# Side-chain replacements in a nanobody against Legionella acylphosphatase

The target was acylphosphatase from Legionella pneumophila, possibly a single domain of the full protein.

Target sequence: MTKELCMRCYISGRVQGVWFRASAKKLAEQLMISGWARNLADGRVEVFACGKEDKLEEFYTWLQKGPLNARVDVCTRENLPWEDYISFDVL

Starting nanobody (VHH): EVQLVESGGGLVQPGRSLTLSCAASGFTVSTAYMGWYRQAPGKQRELVAAIYLLLPDYADSVKGRFTISRDNAKNSIYLQMNSLRPEDTALYYCAKWPAGTGTGPSTGGDAYWGQGTQVTVSS

The two are predicted to dock like this:
Amino acid sequence: MTKELCMRCYISGRVQGVWFRASAKKLAEQLMISGWARNLADGRVEVFACGKEDKLEEFYTWLQKGPLNARVDVCTRENLPWEDYISFDVL
Amino acid sequence: EVQLVESGGGLVQPGRSLTLSCAASGFTVSTAYMGWYRQAPGKQRELVAAIYLLLPDYADSVKGRFTISRDNAKNSIYLQMNSLRPEDTALYYCAKWPAGTGTGPSTGGDAYWGQGTQVTVSS
Repeated sequence: MTKELCMRCYISGRVQGVWFRASAKKLAEQLMISGWARNLADGRVEVFACGKEDKLEEFYTWLQKGPLNARVDVCTRENLPWEDYISFDVL
Repeated sequence: EVQLVESGGGLVQPGRSLTLSCAASGFTVSTAYMGWYRQAPGKQRELVAAIYLLLPDYADSVKGRFTISRDNAKNSIYLQMNSLRPEDTALYYCAKWPAGTGTGPSTGGDAYWGQGTQVTVSS
């Protein structure tokens, strides 16, 4: 029995200009996670991710590190009810 | 106890290939964030490649020439190095980053490392 839900993550650090959103999209596609990622004006990356609970845990583990050149200082998470998205998009 | 044992280094001519191996114990590689650093004499240790699940990532200097991979059954990661150049000469370290924020590939100093394996590329 696999629960499906969404989560919203806010990611702080050196996380813009390091291919964070593009890398997140690649991993999300491998984990069958839908939603989106966007850069915020304050320097954070915002991620909204929907999928199976165990896959969201794997995705969240990666969001705490990011791609090779990122430095993630803080990664917050809020679980949310399921929402339908067709794909995972970079906004 | 986390242990990482690198092997596969050696002396090769430019343009040739090598495969480095890193055998891990004390944790399961399948869910770990792992990678490779290298350090040339007189230089700082630099990140080469990292892998998490099926998502590899590479330093610009090695993209298209090096491939990182994982074998969960052998609890190991590998670095396939093609088209080797003299500037690839270095001691290559396998690395594992602890879970959570504040550590990661770009910080270097928070990783677990092995003893390294020497790669020398010369005519």

Numbering runs sequentially along each chain and follows no antibody scheme. The site covered two target helices, one bearing Leu27 and the other Trp62 and Lys65, the loop around Leu68, and strand residues including Arg14 and Arg71 to Cys75. Every structure and effect on binding described here was predicted by computer, and none was measured. Each candidate was made from the running best, initially the starting nanobody, and compared with it.

## Candidate 1: Leu54Gln and Gly104Asp

In the binder's CDR2, the Leu54 backbone hydrogen-bonded to target Gln30, while Gly104 in CDR3 grazed target Lys65. The pair was expected to enhance affinity and became the running best. Gln54 kept the backbone bond, Asp104 found no steady partner, and binder Pro105 and Ser106 lost contacts with the target loop. The contacts did not explain the gain.

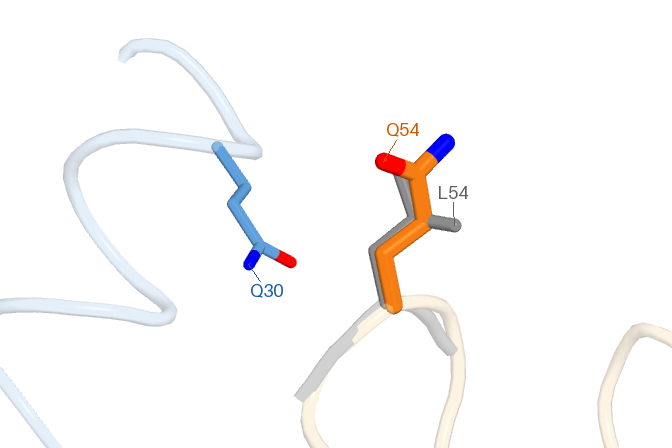
Leu54Gln beside target Gln30, with the old side chain in gray, the new one in orange and the target in blue. Only one of the repeated predictions is pictured each time, with dashes for its possible hydrogen bonds; a bond that most other predictions lack is treated as absent in the text.

## Candidate 2: Asp57Glu and Thr101Pro

Binder Asp57 lay against target Leu68 and hydrogen-bonded to its backbone. Thr101 touched target Gln64, Val72 and Val74 and bonded to the Asp73 backbone. Predicted affinity was lower, and neither replacement was kept. Glu57 added contact with target Pro67, but Pro101 lacked the bond to Asp73, and binder Leu55 left target Leu27. Losing the threonine hydroxyl was one plausible cause.

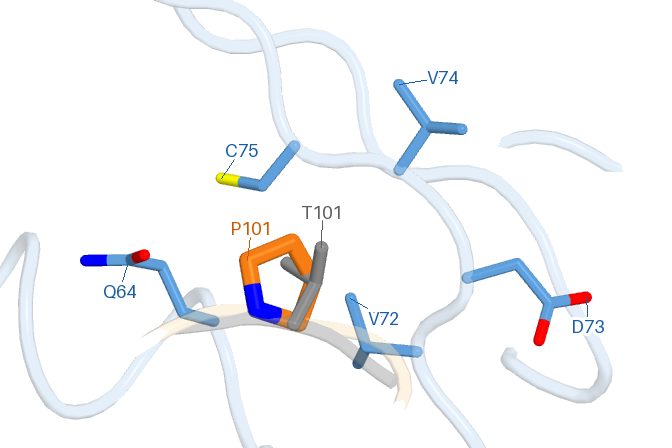
Thr101Pro with target Gln64 and Val72 to Cys75.

## Candidate 3: Asp57Phe and Ala99Glu

Binder Asp57, the partner of target Leu68, was replaced along with Ala99, which only brushed target Lys65. This candidate was predicted to bind far worse and was dropped. It could not be placed reliably on the target. Phenylalanine cannot supply a side-chain hydrogen bond, though the added charge at position 99 may also have mattered.

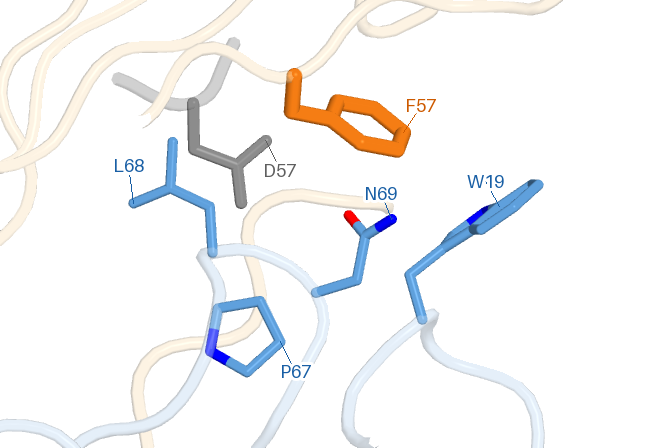
Asp57Phe near target Trp19, Pro67, Leu68 and Asn69.

## Candidate 4: Pro98Tyr

The backbone of Pro98 in CDR3 hydrogen-bonded to target Lys65. The tyrosine version underperformed in silico and was set aside. Tyr98 hardly reached Lys65, which also lost its packing with binder Trp97 and its bond to the Thr103 backbone. Binder Asp104 gained contacts with target Arg14 and Arg71, but these apparently did not offset a bulky ring unsettling the loop around Lys65.

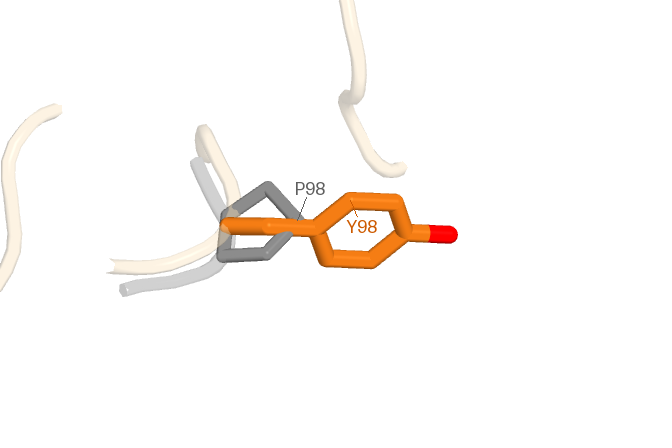
Pro98Tyr, with no target residue near enough to be drawn.

## Candidate 5: Tyr52Phe and Asp57Asn

Binder Tyr52 nestled among target Leu27, Glu58, Thr61 and Trp62 and bonded to the Glu58 backbone, while Asp57 held target Leu68. Together the replacements were expected to reduce affinity sharply, and both were discarded. No dependable complex emerged. The loss of a hydroxyl, of a negative charge, or of both could have been responsible.

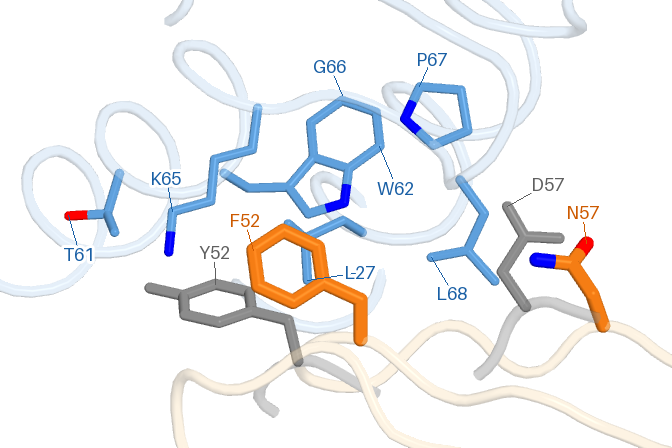
Tyr52Phe and Asp57Asn among target Leu27, Thr61, Trp62 and Lys65 to Leu68.

## Candidate 6: Leu55Val

Leu55 in CDR2 rested on target Lys26, Leu27 and Trp62. With valine there, the nanobody was expected to be a much weaker binder, so leucine stayed. The binding position became uncertain. Valine is shorter and branches next to the backbone, so it probably could not fill this hydrophobic patch between the helices.

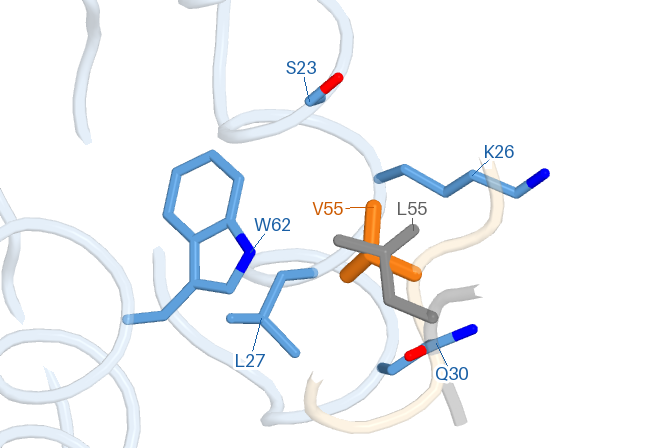
Leu55Val facing target Ser23, Lys26, Leu27, Gln30 and Trp62.

## Candidate 7: Gly100Ser

Binder Gly100 made a backbone hydrogen bond to target Lys65. Serine was predicted to bind worse and was not retained. That bond survived and binder Asp104 gained contact with target Arg71, but binder Thr103 lost its backbone bond to Lys65. Glycine may have allowed a loop shape that a side chain disfavored.

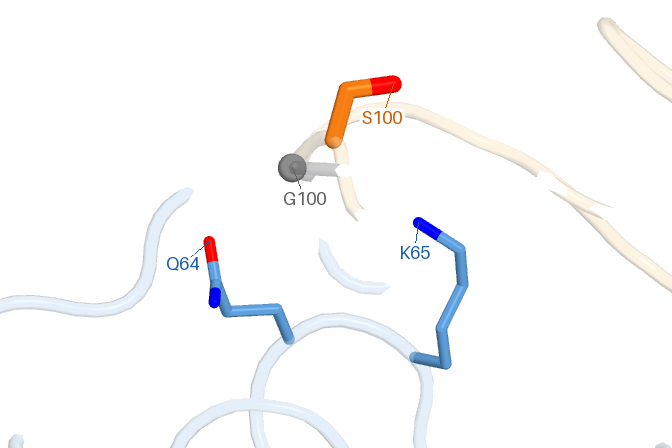
Gly100Ser next to target Gln64 and Lys65.

## Candidate 8: Tyr33Asp and Tyr52Trp

Tyr33 in CDR1 leaned on target Trp62 and Lys65 and bonded to the Gly66 backbone. Binder Tyr52 also touched Trp62 as it spanned the helices. Predicted affinity was far lower, and both tyrosines stayed. No trustworthy pose was found. Aspartate may have stripped away aromatic packing, or tryptophan may have crowded the site.

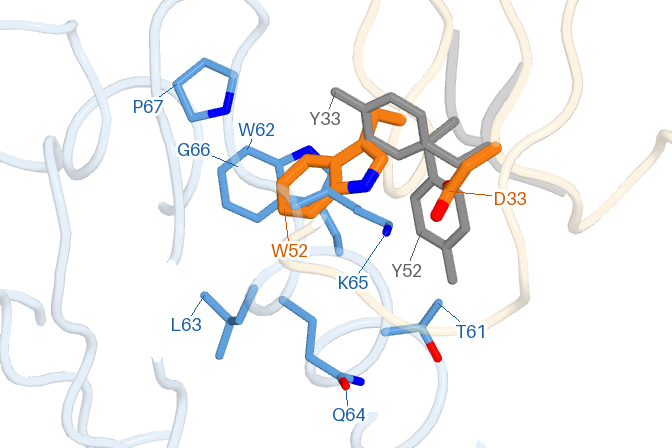
Tyr33Asp and Tyr52Trp laid onto the earlier design's pose, with target Thr61 to Pro67.

## Candidate 9: Asp57Glu and Pro105Lys

Binder Asp57 contacted target Leu68, whereas Pro105 in CDR3 no longer had a steady partner. The candidate outperformed the running best in silico and took its place. Glu57 kept Leu68, touched target Pro67 and bonded to target Ser23. Lys105 lay along Leu68 and hydrogen-bonded to the backbones of target Lys65, Pro67 and Ala70. Binder Asp104 now formed a salt bridge with target Arg14 and touched Arg71, while contacts around Lys65 rearranged. Lysine's ammonium group suits exposed backbone carbonyls, making it a plausible contributor, although it was not tested alone.

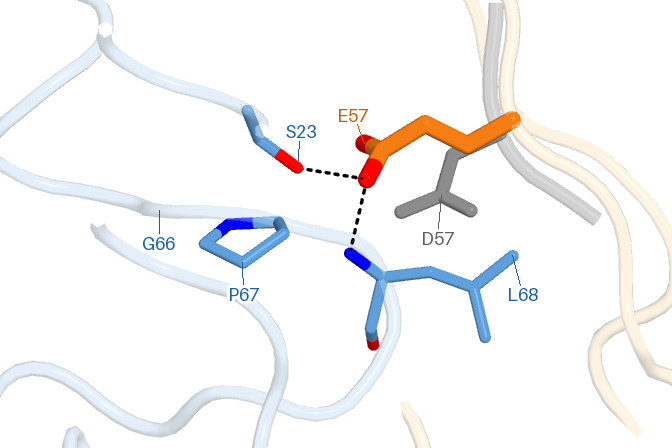
Asp57Glu with target Ser23, Gly66, Pro67 and Leu68.

## Candidate 10: Tyr52Ile and Asp104Tyr

Binder Tyr52 sat across both target helices, and Asp104 engaged target Arg14 and Arg71. Replacing both was expected to reduce affinity greatly, and the running best stood. The complex was too uncertain to read. Removing the aromatic ring and removing the salt bridge were both possible causes.

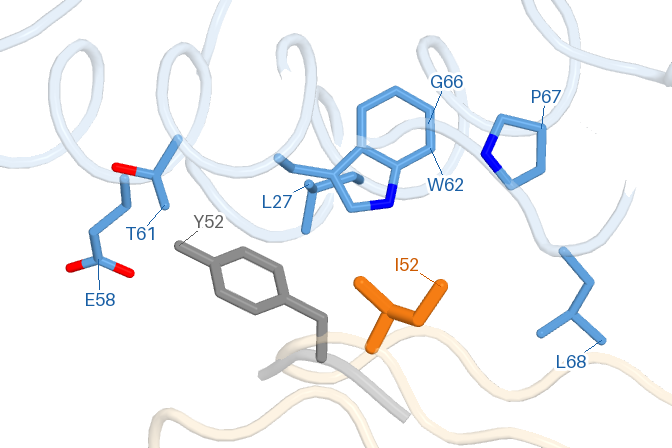
Tyr52Ile amid target residues including Leu27, Glu58, Thr61 and Trp62.

## Candidate 11: Leu53His and Lys105Glu

Binder Leu53 covered target Leu27, Leu31 and Glu58, while Lys105 bonded to the target loop's backbone. The pair underperformed badly in silico and was abandoned, with no reliable placement. Histidine probably fitted the leucine patch poorly, and glutamate cannot donate hydrogen bonds to carbonyls, but their effects could not be separated.

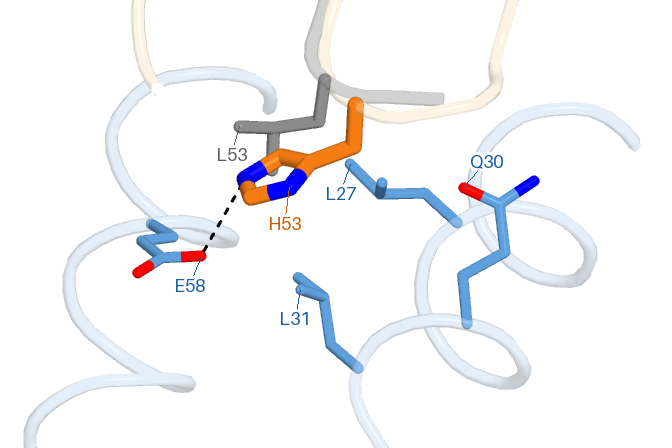
Leu53His beside target Leu27, Gln30, Leu31 and Glu58.

## Candidate 12: Ala50Val

Ala50 in CDR2 only just reached target Leu68. Valine was predicted to bind better and entered the running best. It packed against Leu68, while binder Glu57 gave up its own packing there. The extra methyl groups likely filled a small hydrophobic gap.

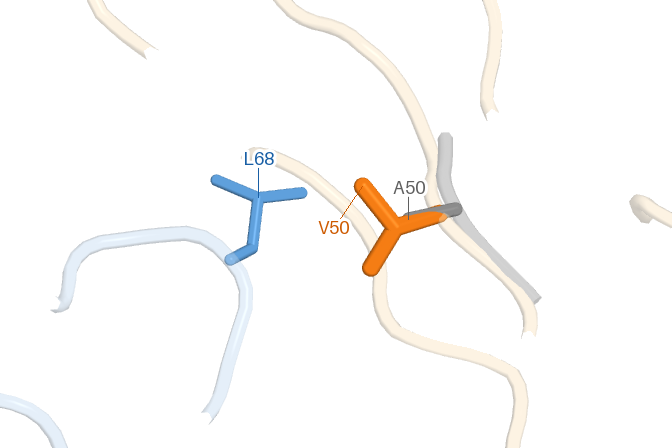
Ala50Val alongside target Leu68.

## Candidate 13: Gln54Leu and Glu57Asp

Both replacements restored starting residues. Binder Gln54 bonded through its backbone to target Gln30, and Glu57 contacted target Ser23, Pro67 and the Leu68 backbone. Predicted affinity was about the same, so the running best remained. Leu54 kept its bond, while Asp57 traded Ser23 and Pro67 for packing against Leu68. This suggested that the gains in candidates 1 and 9 owed more to their CDR3 replacements.

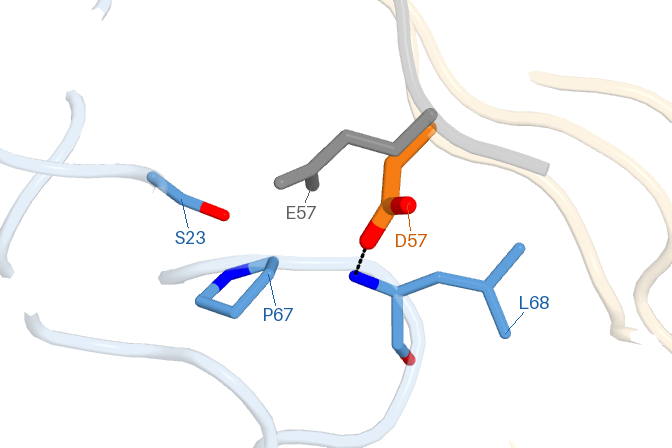
Glu57Asp near target Ser23, Pro67 and Leu68.

## Candidate 14: Tyr52Phe and Glu57Asp

Binder Tyr52 bonded to the target's Glu58 backbone, and Glu57 reached target Ser23 and the loop. The candidate performed about equally in silico and was not adopted. Phe52 lost Glu58 but still packed against target Leu27, Thr61 and Trp62, and Asp57 held Leu68. The hydroxyl therefore seemed dispensable here. That cast suspicion on Asp57Asn in candidate 5, although the surrounding sequence had since changed.

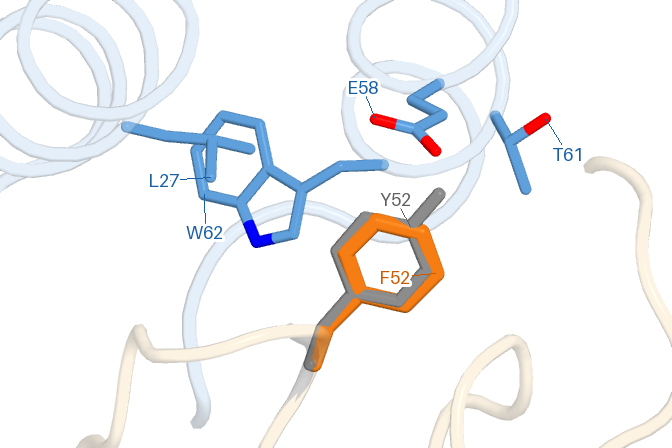
Tyr52Phe with target Leu27, Glu58, Thr61 and Trp62.

## Candidate 15: Gly102Ser and Lys105Leu

Binder Gly102 paired backbone to backbone with target Val72, and Lys105 bonded to the backbones of target Lys65, Pro67 and Ala70. The result was expected to be a weaker binder and was dropped. Ser102 preserved the pairing, while Leu105 touched target Lys65 and Leu68 without hydrogen bonds. Nonpolar contact probably could not substitute for those bonds, though serine may have contributed.

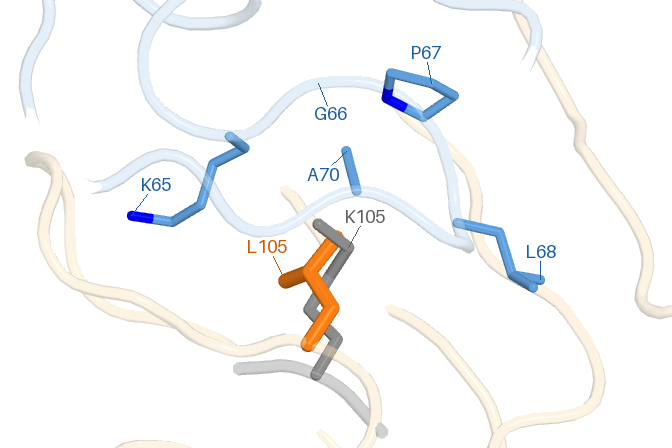
Lys105Leu beside target Lys65 to Leu68 and Ala70.

## Candidate 16: Gln54Asn and Pro98Ala

Binder Gln54 and Pro98 used their backbones to bond to target Gln30 and Lys65, respectively. Predicted affinity was essentially unchanged, and the running best was retained. Both bonds persisted, suggesting that neither depended on the exact side chain. Alanine seemed to fit at position 98 where tyrosine had not.

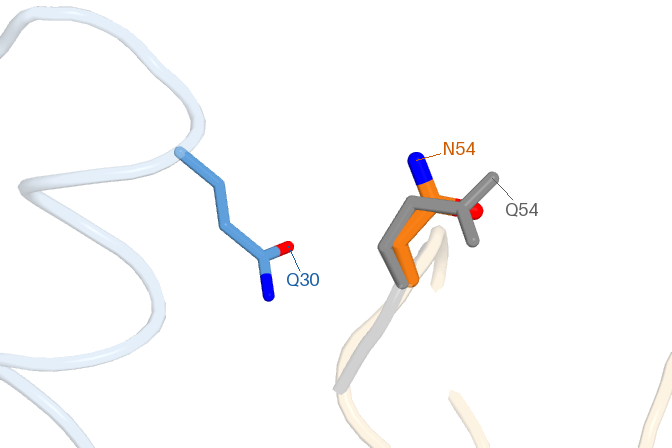
Gln54Asn next to target Gln30.

## Candidate 17: Gly100Trp

Binder Gly100 still bonded through its backbone to target Lys65. Tryptophan was expected to reduce affinity, so glycine stayed. The bond remained, but binder Thr101 lost target Val74, and Thr103 lost its hydrogen bond to Lys65. As with serine, adding a side chain appeared to disturb neighboring loop residues.

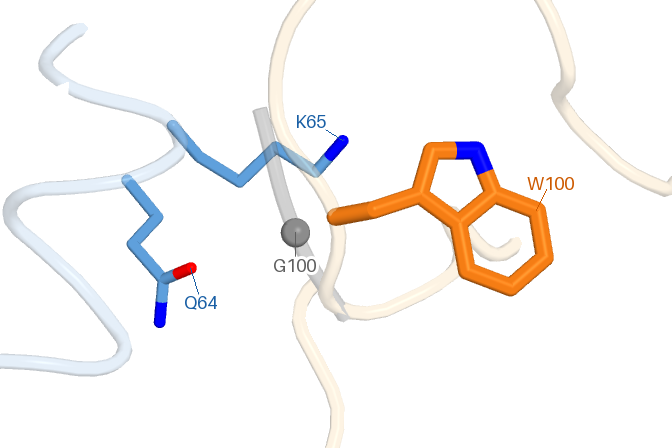
Gly100Trp with target Gln64 and Lys65.

## Candidate 18: Tyr33Val and Leu53Lys

Binder Tyr33 engaged target Trp62, Lys65 and Gly66, and Leu53 lay over target Leu27, Leu31 and Glu58. The candidate was predicted to bind much worse and was discarded. No credible pose remained. Lost aromatic packing or a charge on the leucine patch could each have explained this, despite the nearby acidic Glu58.

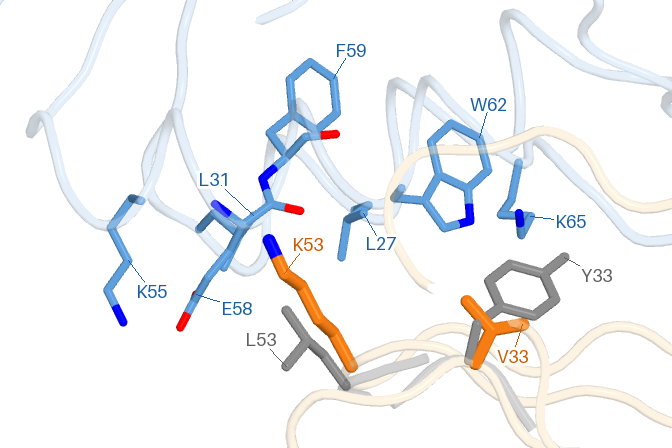
Tyr33Val and Leu53Lys laid onto the earlier design's pose, with target residues including Leu27, Leu31, Glu58, Trp62 and Lys65.

## Candidate 19: Gln54Leu and Lys105Thr

Binder Gln54 bonded to target Gln30, while Lys105 lay along target Leu68 and bonded to the surrounding backbone. The pair underperformed in silico and was not kept. Leu54 retained its bond, but Thr105 exchanged the lysine's contacts for a bond to the target's Asn69 backbone. Since candidate 13 had tolerated Leu54, losing lysine was the likelier cause.

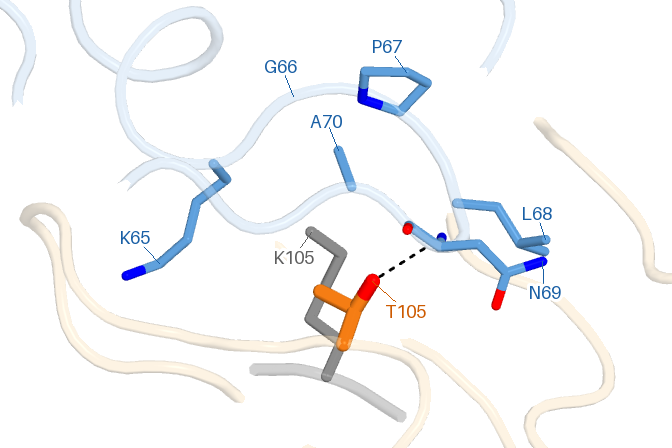
Lys105Thr beside target Lys65 to Ala70.

## The final design and the target's preferences

Candidate 12 was the overall best, carrying Ala50Val, Leu54Gln, Asp57Glu, Gly104Asp and Pro105Lys. It was predicted to bind far better than the start, with a confidently modelled interface.

Final sequence: EVQLVESGGGLVQPGRSLTLSCAASGFTVSTAYMGWYRQAPGKQRELVAVIYLQLPEYADSVKGRFTISRDNAKNSIYLQMNSLRPEDTALYYCAKWPAGTGTDKSTGGDAYWGQGTQVTVSS

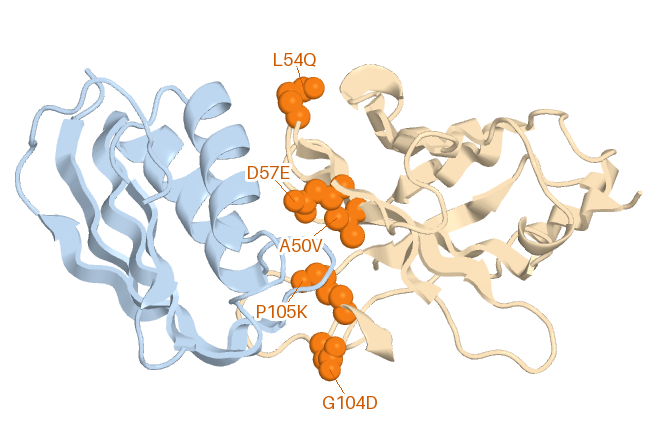
The final complex, with the target in pale blue, the binder in pale orange and side chains that differ from the start as orange spheres.

The predictions favored hydrophobic cover over the target's helices, with tyrosine at binder position 33, tyrosine or phenylalanine at 52, and leucines at 53 and 55. Of these, only Leu55 was tested alone. Around target Leu68, they favored valine at binder position 50, alongside framework Leu47, and either acidic residue at 57. Position 54 was permissive.

In CDR3, they favored a compact residue at 98 and glycine at 100 around target Lys65, with Thr101 and Gly102 along the target strand. Aspartate at 104 suited the target's arginines, and lysine at 105 suited its loop carbonyls, though both inferences rested on paired replacements.

The predictions argued against shortening Leu55, putting a bulky ring at 98 or adding a side chain at 100. Less directly, they also disfavored polar or charged replacements over the helical patch, an uncharged residue at 57, and giving up the long hydrogen-bond donor at 105.